Designing a nanobody against a Catenovulum histidine kinase

The target is a histidine kinase from Catenovulum, possibly just one domain of it, and the binder is a nanobody.

Target sequence: MVIDKADALERLAGNEQLFVMLVNKFTDQYKNSTQEVANLVSSGQLKDAAVLVHSIKGAAGNLSMIELYNHAKALEAELRAENTAVDSMLTDFSQALQAVIDETSSW

Starting nanobody: EVQLQASGGGFVQPGGSLRLSCAASGYTFNFYYMGWFRQAPGKEREFVSAISLDDDGYTYYADSVKGRFTISRDNSKNTVYLQMNSLRAEDTATYYCAPAFYIGGTIIAISYDYWGQGTQVTVSS

The site is almost entirely helical, taking in parts of the target's stretches from D7 to Y30 and from A50 to R80. Both chains are numbered sequentially, without an antibody numbering scheme. Every structure and binding outcome described here is computed, not measured. Each variant carries substitutions in the nanobody and is compared with the parent, the best design up to that point. The starting nanobody has no reliably modelled position on the target.

What does Y32E do in CDR1? It is predicted to weaken binding, and is dropped. Neither the tyrosine nor the glutamate version settles into a dependable binding mode, so no contacts explain the difference.

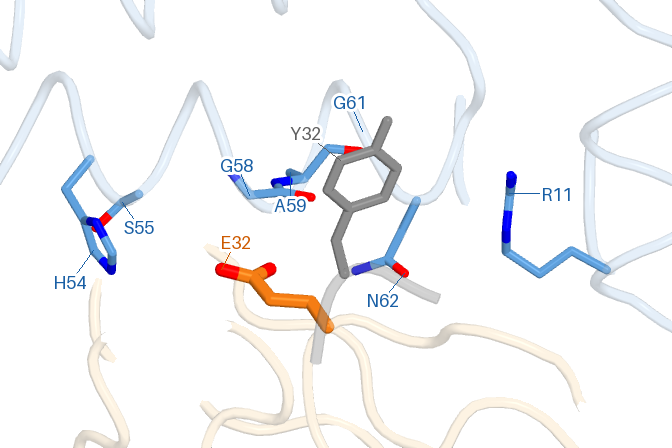
Y32E near the target's G58, G61 and N62, with the old side chain in gray, the new one in orange and target residues in blue. These views use one predicted model apiece and draw its polar contacts as dashes; the discussion ignores those that don't recur across predictions.

How does N30R/F101I fare? Predicted affinity is higher, and this variant becomes the parent. The nanobody now has a defined position. In CDR1, R30 forms salt bridges with the target's D7 and E10, despite the like charge of the target's R11 nearby. In CDR3, I101 rests against the target's A59, N62 and L63. Charge pairing and nonpolar packing could both contribute, and their shares cannot be separated.

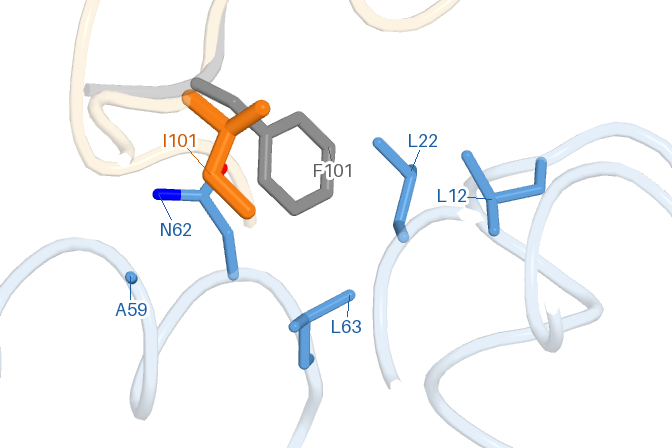
F101I with the target's L12, L22, A59, N62 and L63.

What happens with Y32N/I103Q? The result is a large predicted loss, and the parent stands. Y32 had lain against the target's G61, N62 and Y69, and I103 in CDR3 against its K25 and Q29. With polar amides at both positions, the nanobody can no longer be placed reliably. Lost packing at either could be responsible.

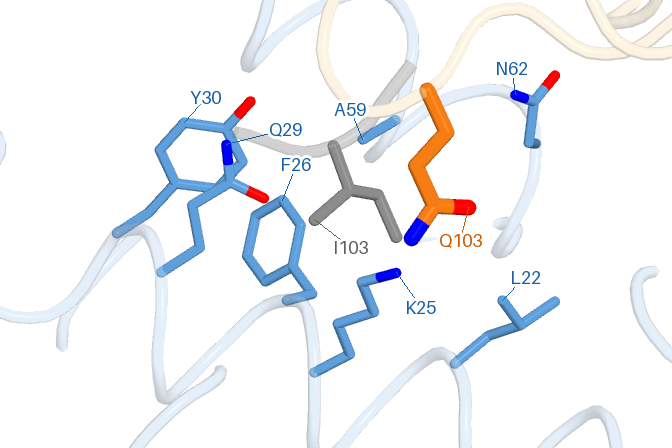
I103Q with the target's K25, F26, Q29 and Y30.

What is the effect of Y27W/G104F? The pair is expected to hurt and is not kept. Position 27 in CDR1 makes no consistent contact either way. G104 in CDR3 had a backbone hydrogen bond to the target's Y30, whereas F104 spreads over its L22, K25, F26, Q29 and Y30. The nanobody shifts, gaining some contacts while its Y33 leaves the target's G58 and its D56 leaves the target's R80. The ring may gain its packing at the expense of the overall fit.

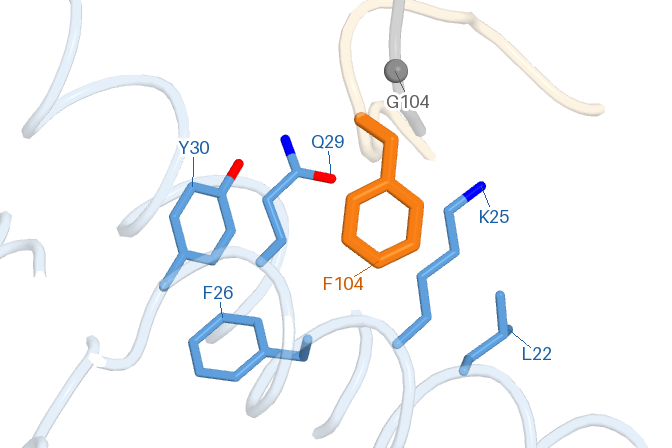
G104F with the target's L22, K25, F26, Q29 and Y30, the old binder laid onto the new pose.

What comes of I110M in CDR3? It is predicted to strengthen binding and is carried forward. Isoleucine touched only the target's L12, while methionine also reaches its R11 and N62. The longer, flexible side chain probably fills this space better, enough to outweigh the loss of a hydrogen bond from the nanobody's Y33 to the target's H54.

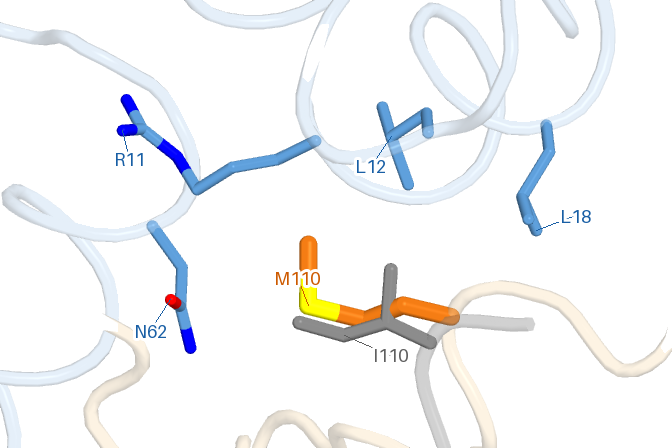
I110M with the target's R11, L12, L18 and N62.

How does Y58E/I103W compare? Predicted affinity is far lower, so both are discarded. Y58 in CDR2 had leaned on the target's H54, and I103 on its K25, F26 and Q29. The variant has no dependable binding mode. Trading a ring for a charge at 58, crowding at 103, or both could account for this.

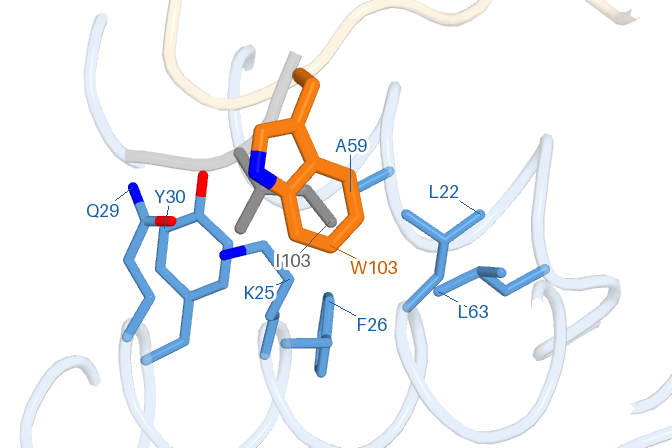
I103W with the target's L22, K25, F26, Q29 and Y30.

And Y58W/I103P, at the same positions? This is computed to be strongly unfavorable, and the parent remains. The nanobody's placement again becomes uncertain. Tryptophan keeps a ring for the target's H54 but is bulkier, while proline shortens the side chain facing the target's F26 and constrains the loop. Neither is tested alone.

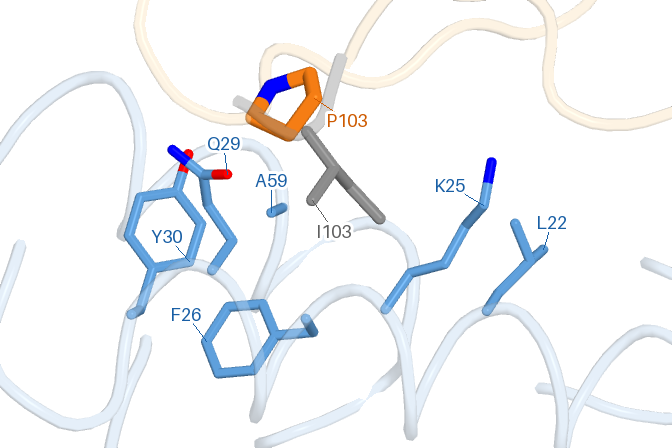
I103P with the target's K25, F26, Q29 and Y30.

What does Y102I/T106D do in CDR3? It brings a predicted gain and becomes the parent. Y102 had pressed against the target's S55, while I102 only grazes its Y30, S55 and A59. T106 scarcely reached the target's K25, but D106 lies against it and forms a salt bridge. The nanobody's Y33 regains its bond to the target's H54 and I103 reaches the target's L22, though D56 loses a salt bridge to the target's R80. The new charge pair is a plausible cause, but the smaller residue at 102 may also help.

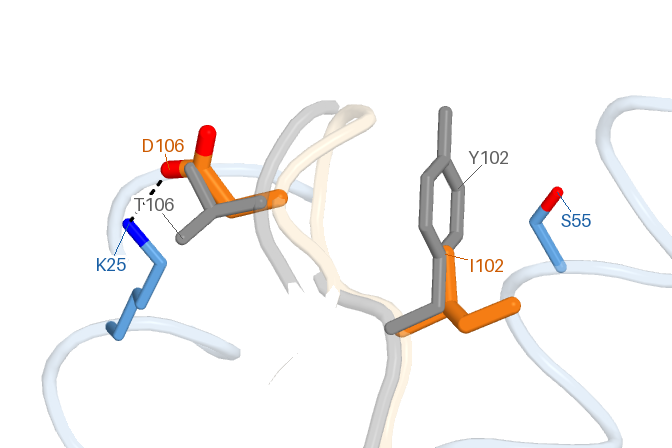
Y102I and T106D with the target's K25 and S55.

Where does R30G/G104D lead? Binding is predicted to weaken, and the pair is dropped. R30 had a salt bridge to the target's D7 and a backbone hydrogen bond to its R11; glycine merely brushes its R11 and N62. D104 meets the target's Q29 but lacks glycine's backbone bond to the target's Y30. The nanobody's I101, I103 and Y114 also lose contacts, suggesting that the effect spreads.

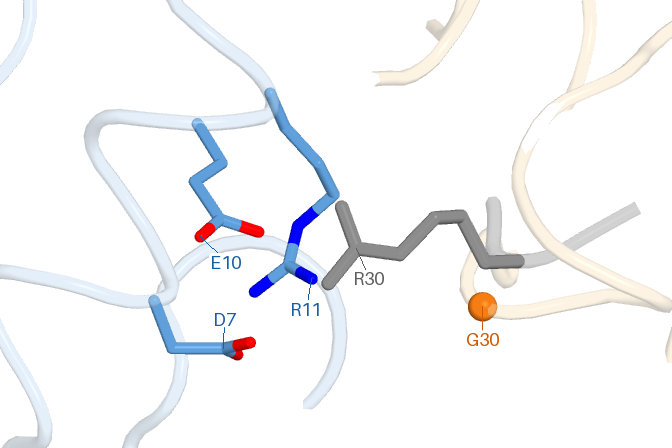
R30G with the target's D7, E10 and R11.

How about Y32H/Y112D? The pair is expected to help and is carried forward. H32 keeps tyrosine's contacts with the target's G61, N62 and Y69, including the backbone bond to N62, and adds the target's G58. The smaller ring may sit more snugly where glycines leave the helix surface open. The nanobody's R30 also regains its salt bridge to the target's E10. Position 112 in CDR3 has no lasting contact either way, though an indirect contribution remains possible.

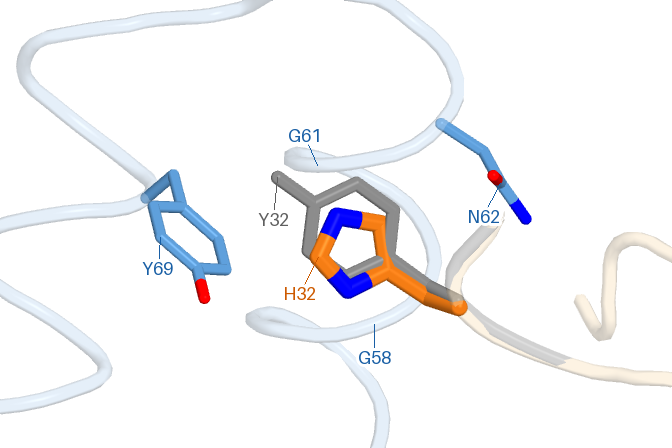
Y32H with the target's G58, G61, N62 and Y69.

What follows from D106E? Predicted affinity is essentially unchanged, and the parent keeps D106. Both acids lie against the target's K25 and form a salt bridge with it. The flexible lysine can apparently accommodate either length.

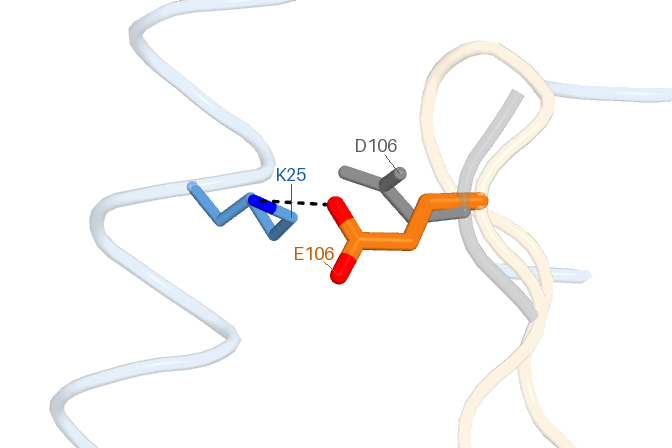
D106E with the target's K25.

What does R30K/S52N do? It is computed to be unfavorable and is set aside. K30 retains the backbone bond to the target's R11 but loses the salt bridges to its D7 and E10, perhaps for want of arginine's reach and broad charged tip. Position 52 in CDR2 only skims the target's H54 either way, yet the nearby D54 and D56 of the nanobody lose their salt bridges to the target's K57. Either substitution may be responsible.

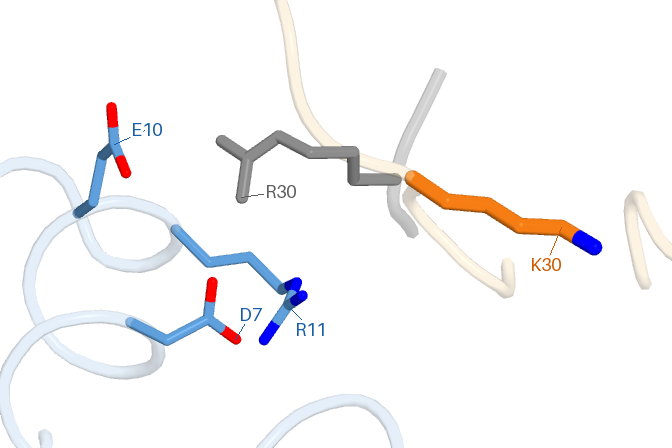
R30K with the target's D7, E10 and R11.

How does R30T/M110V turn out? Predicted affinity is lower, and the parent is retained. T30 keeps only the backbone bond to the target's R11. V110 touches the target's L12 but no longer its R11 or N62, much like the earlier isoleucine. The nanobody's I101 also loses the target's L22 and A59. Both new side chains seem too short for their predecessors' roles.

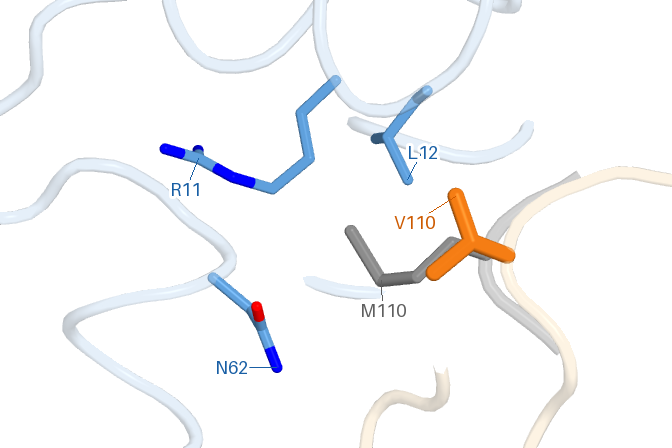
M110V with the target's R11, L12 and N62.

What is the outcome of Y58E/G104Y? It is predicted to weaken binding greatly and is not adopted. Y58 had covered the target's V51 and H54 and hydrogen-bonded to its R80, whereas glutamate hardly meets H54. Y104 keeps the backbone bond to the target's Y30 and adds packing on its Q29 and Y30. Elsewhere, the nanobody's H32, Y33 and D56 lose polar contacts. The missing ring at 58 is a reasonable suspect, though bulk at 104 may contribute.

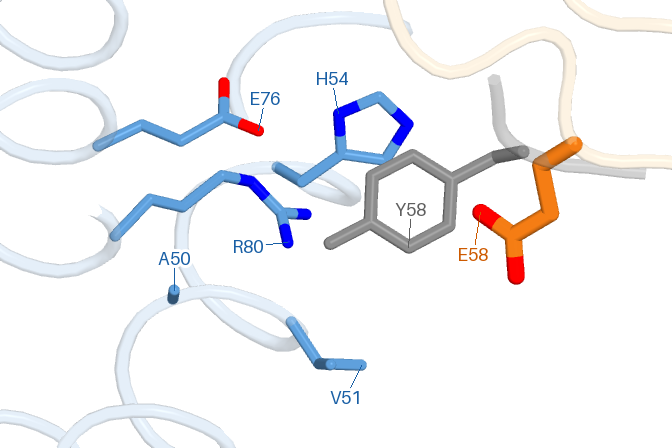
Y58E with the target's V51, H54, E76 and R80.

What happens with I103M/D106Y? The pair gives a predicted loss and is dropped. M103 still meets the target's L22, K25 and F26, but exchanges its Q29 for its A59, while the nanobody's I101 loses the target's A59 and L63. Methionine may be intruding on that neighbor's space. Y106 lies against the target's M21 and K25 but cannot supply the salt bridge.

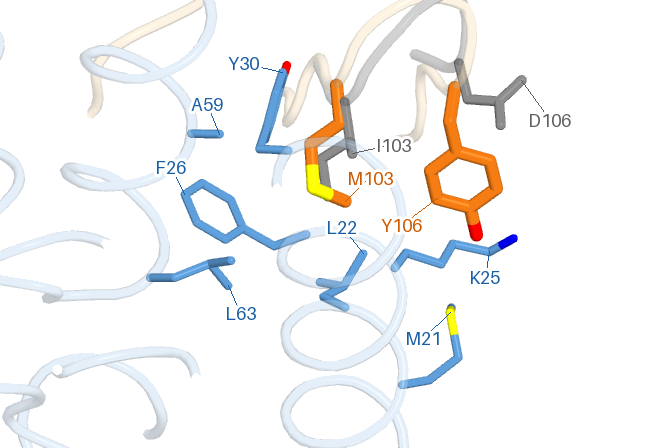
I103M and D106Y with the target's M21, L22, K25, F26 and A59.

What does H32E do in this background? Predicted binding is about the same, so H32 stays. Glutamate keeps the contacts with the target's G58, G61 and N62, backbone bond included, but loses its Y69. The nanobody's F29 gains contact with the target's E10, while R30 loses its salt bridges and its closeness to the target's R11. Neither a ring at 32 nor those bridges appears indispensable here.

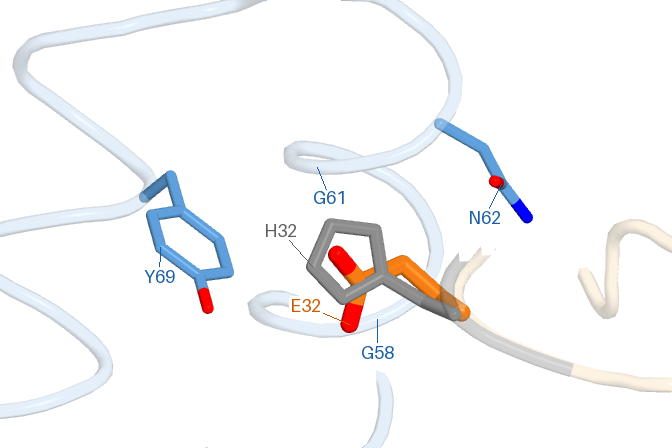
H32E with the target's G58, G61, N62 and Y69.

What is the effect of A100V in CDR3? It is computed to be favorable and joins the parent. Both residues make the same backbone hydrogen bond to the target's N62, so direct contact does not explain the gain. Elsewhere, the nanobody's Y33, D54 and D56 gain packing on the target's H54, K57 and E76, respectively. Valine may help by bracing the loops.

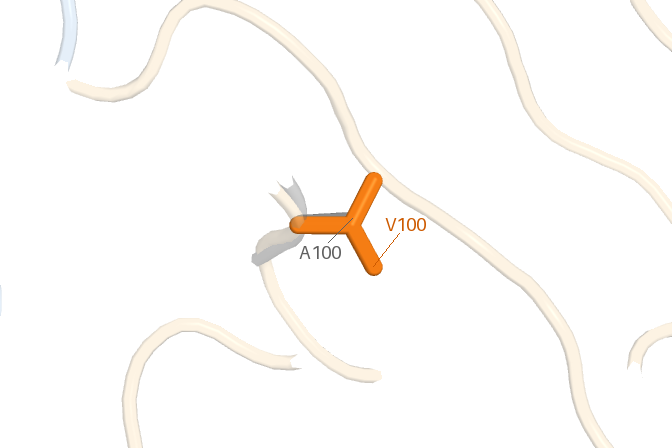
A100V, with no target residue close enough to be drawn.

How does D54Y/M110Y fare? It is expected to hurt badly, and the parent stands. D54 in CDR2 had packed against the target's K57 and formed a salt bridge with it, while Y54 only grazes the target's Y69. Y110 keeps the target's L12 and N62 and adds a hydrogen bond to N62, but loses the target's R11. The nanobody's Y33 and D56 lose contacts too. The missing charge pair and the rigid ring at 110 could both matter.

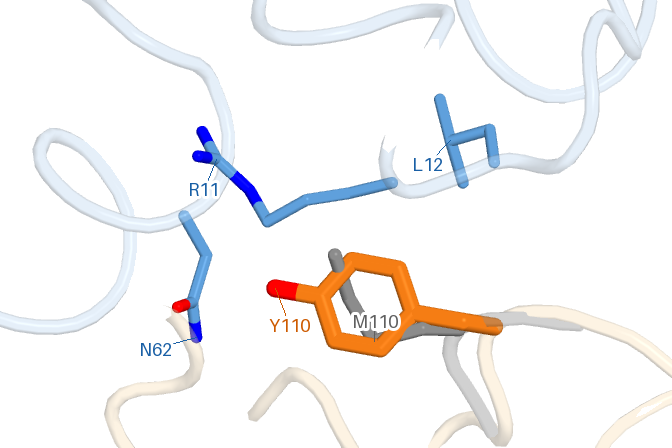
M110Y with the target's R11, L12 and N62.

The best design overall carries N30R/Y32H/A100V/F101I/Y102I/T106D/I110M/Y112D. Its predicted affinity is far higher than the starting nanobody's, and its interface is modelled with confidence.

Final nanobody: EVQLQASGGGFVQPGGSLRLSCAASGYTFRFHYMGWFRQAPGKEREFVSAISLDDDGYTYYADSVKGRFTISRDNSKNTVYLQMNSLRAEDTATYYCAPVIIIGGDIIAMSDDYWGQGTQVTVSS

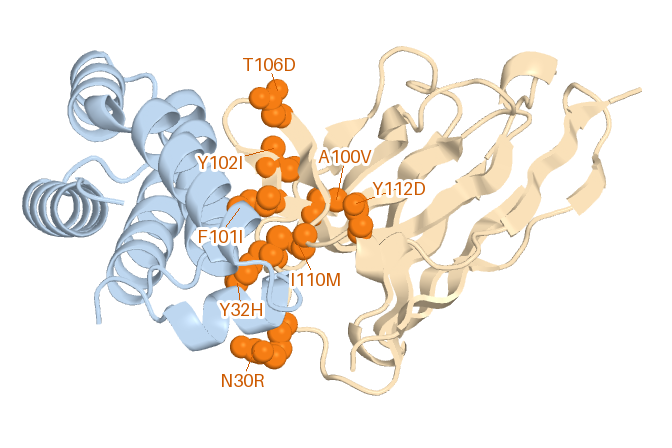
The final complex, with the target in pale blue, the binder in pale orange and side chains that differ from the start as orange spheres.

What does this target want from a binder? The predictions favor aliphatic side chains in CDR3: I101 against the target's L22, A59, N62 and L63, I103 against its K25, F26, Q29 and Y30, and a long, flexible M110 across its R11, L12 and N62. Valine at 100 appears to support the fit indirectly. Only I110M and A100V show a predicted gain in isolation.

Around this core, the predictions favor complementary charges: arginine at 30 for the target's D7 and E10, aspartates at 54 and 56 for its K57, and either acid at 106 for its K25. The nanobody's Y33 and Y58 cover the target's H54. Position 32, facing the target's G58, G61 and N62, accepts histidine or, in the later background, glutamate.

The predictions argue against replacing I103, Y58 or R30, adding a side chain at G104, putting valine or tyrosine at 110, and giving up the acid at 54 or 106. These cautions all come from paired substitutions, so each is less certain than the predicted loss for its pair.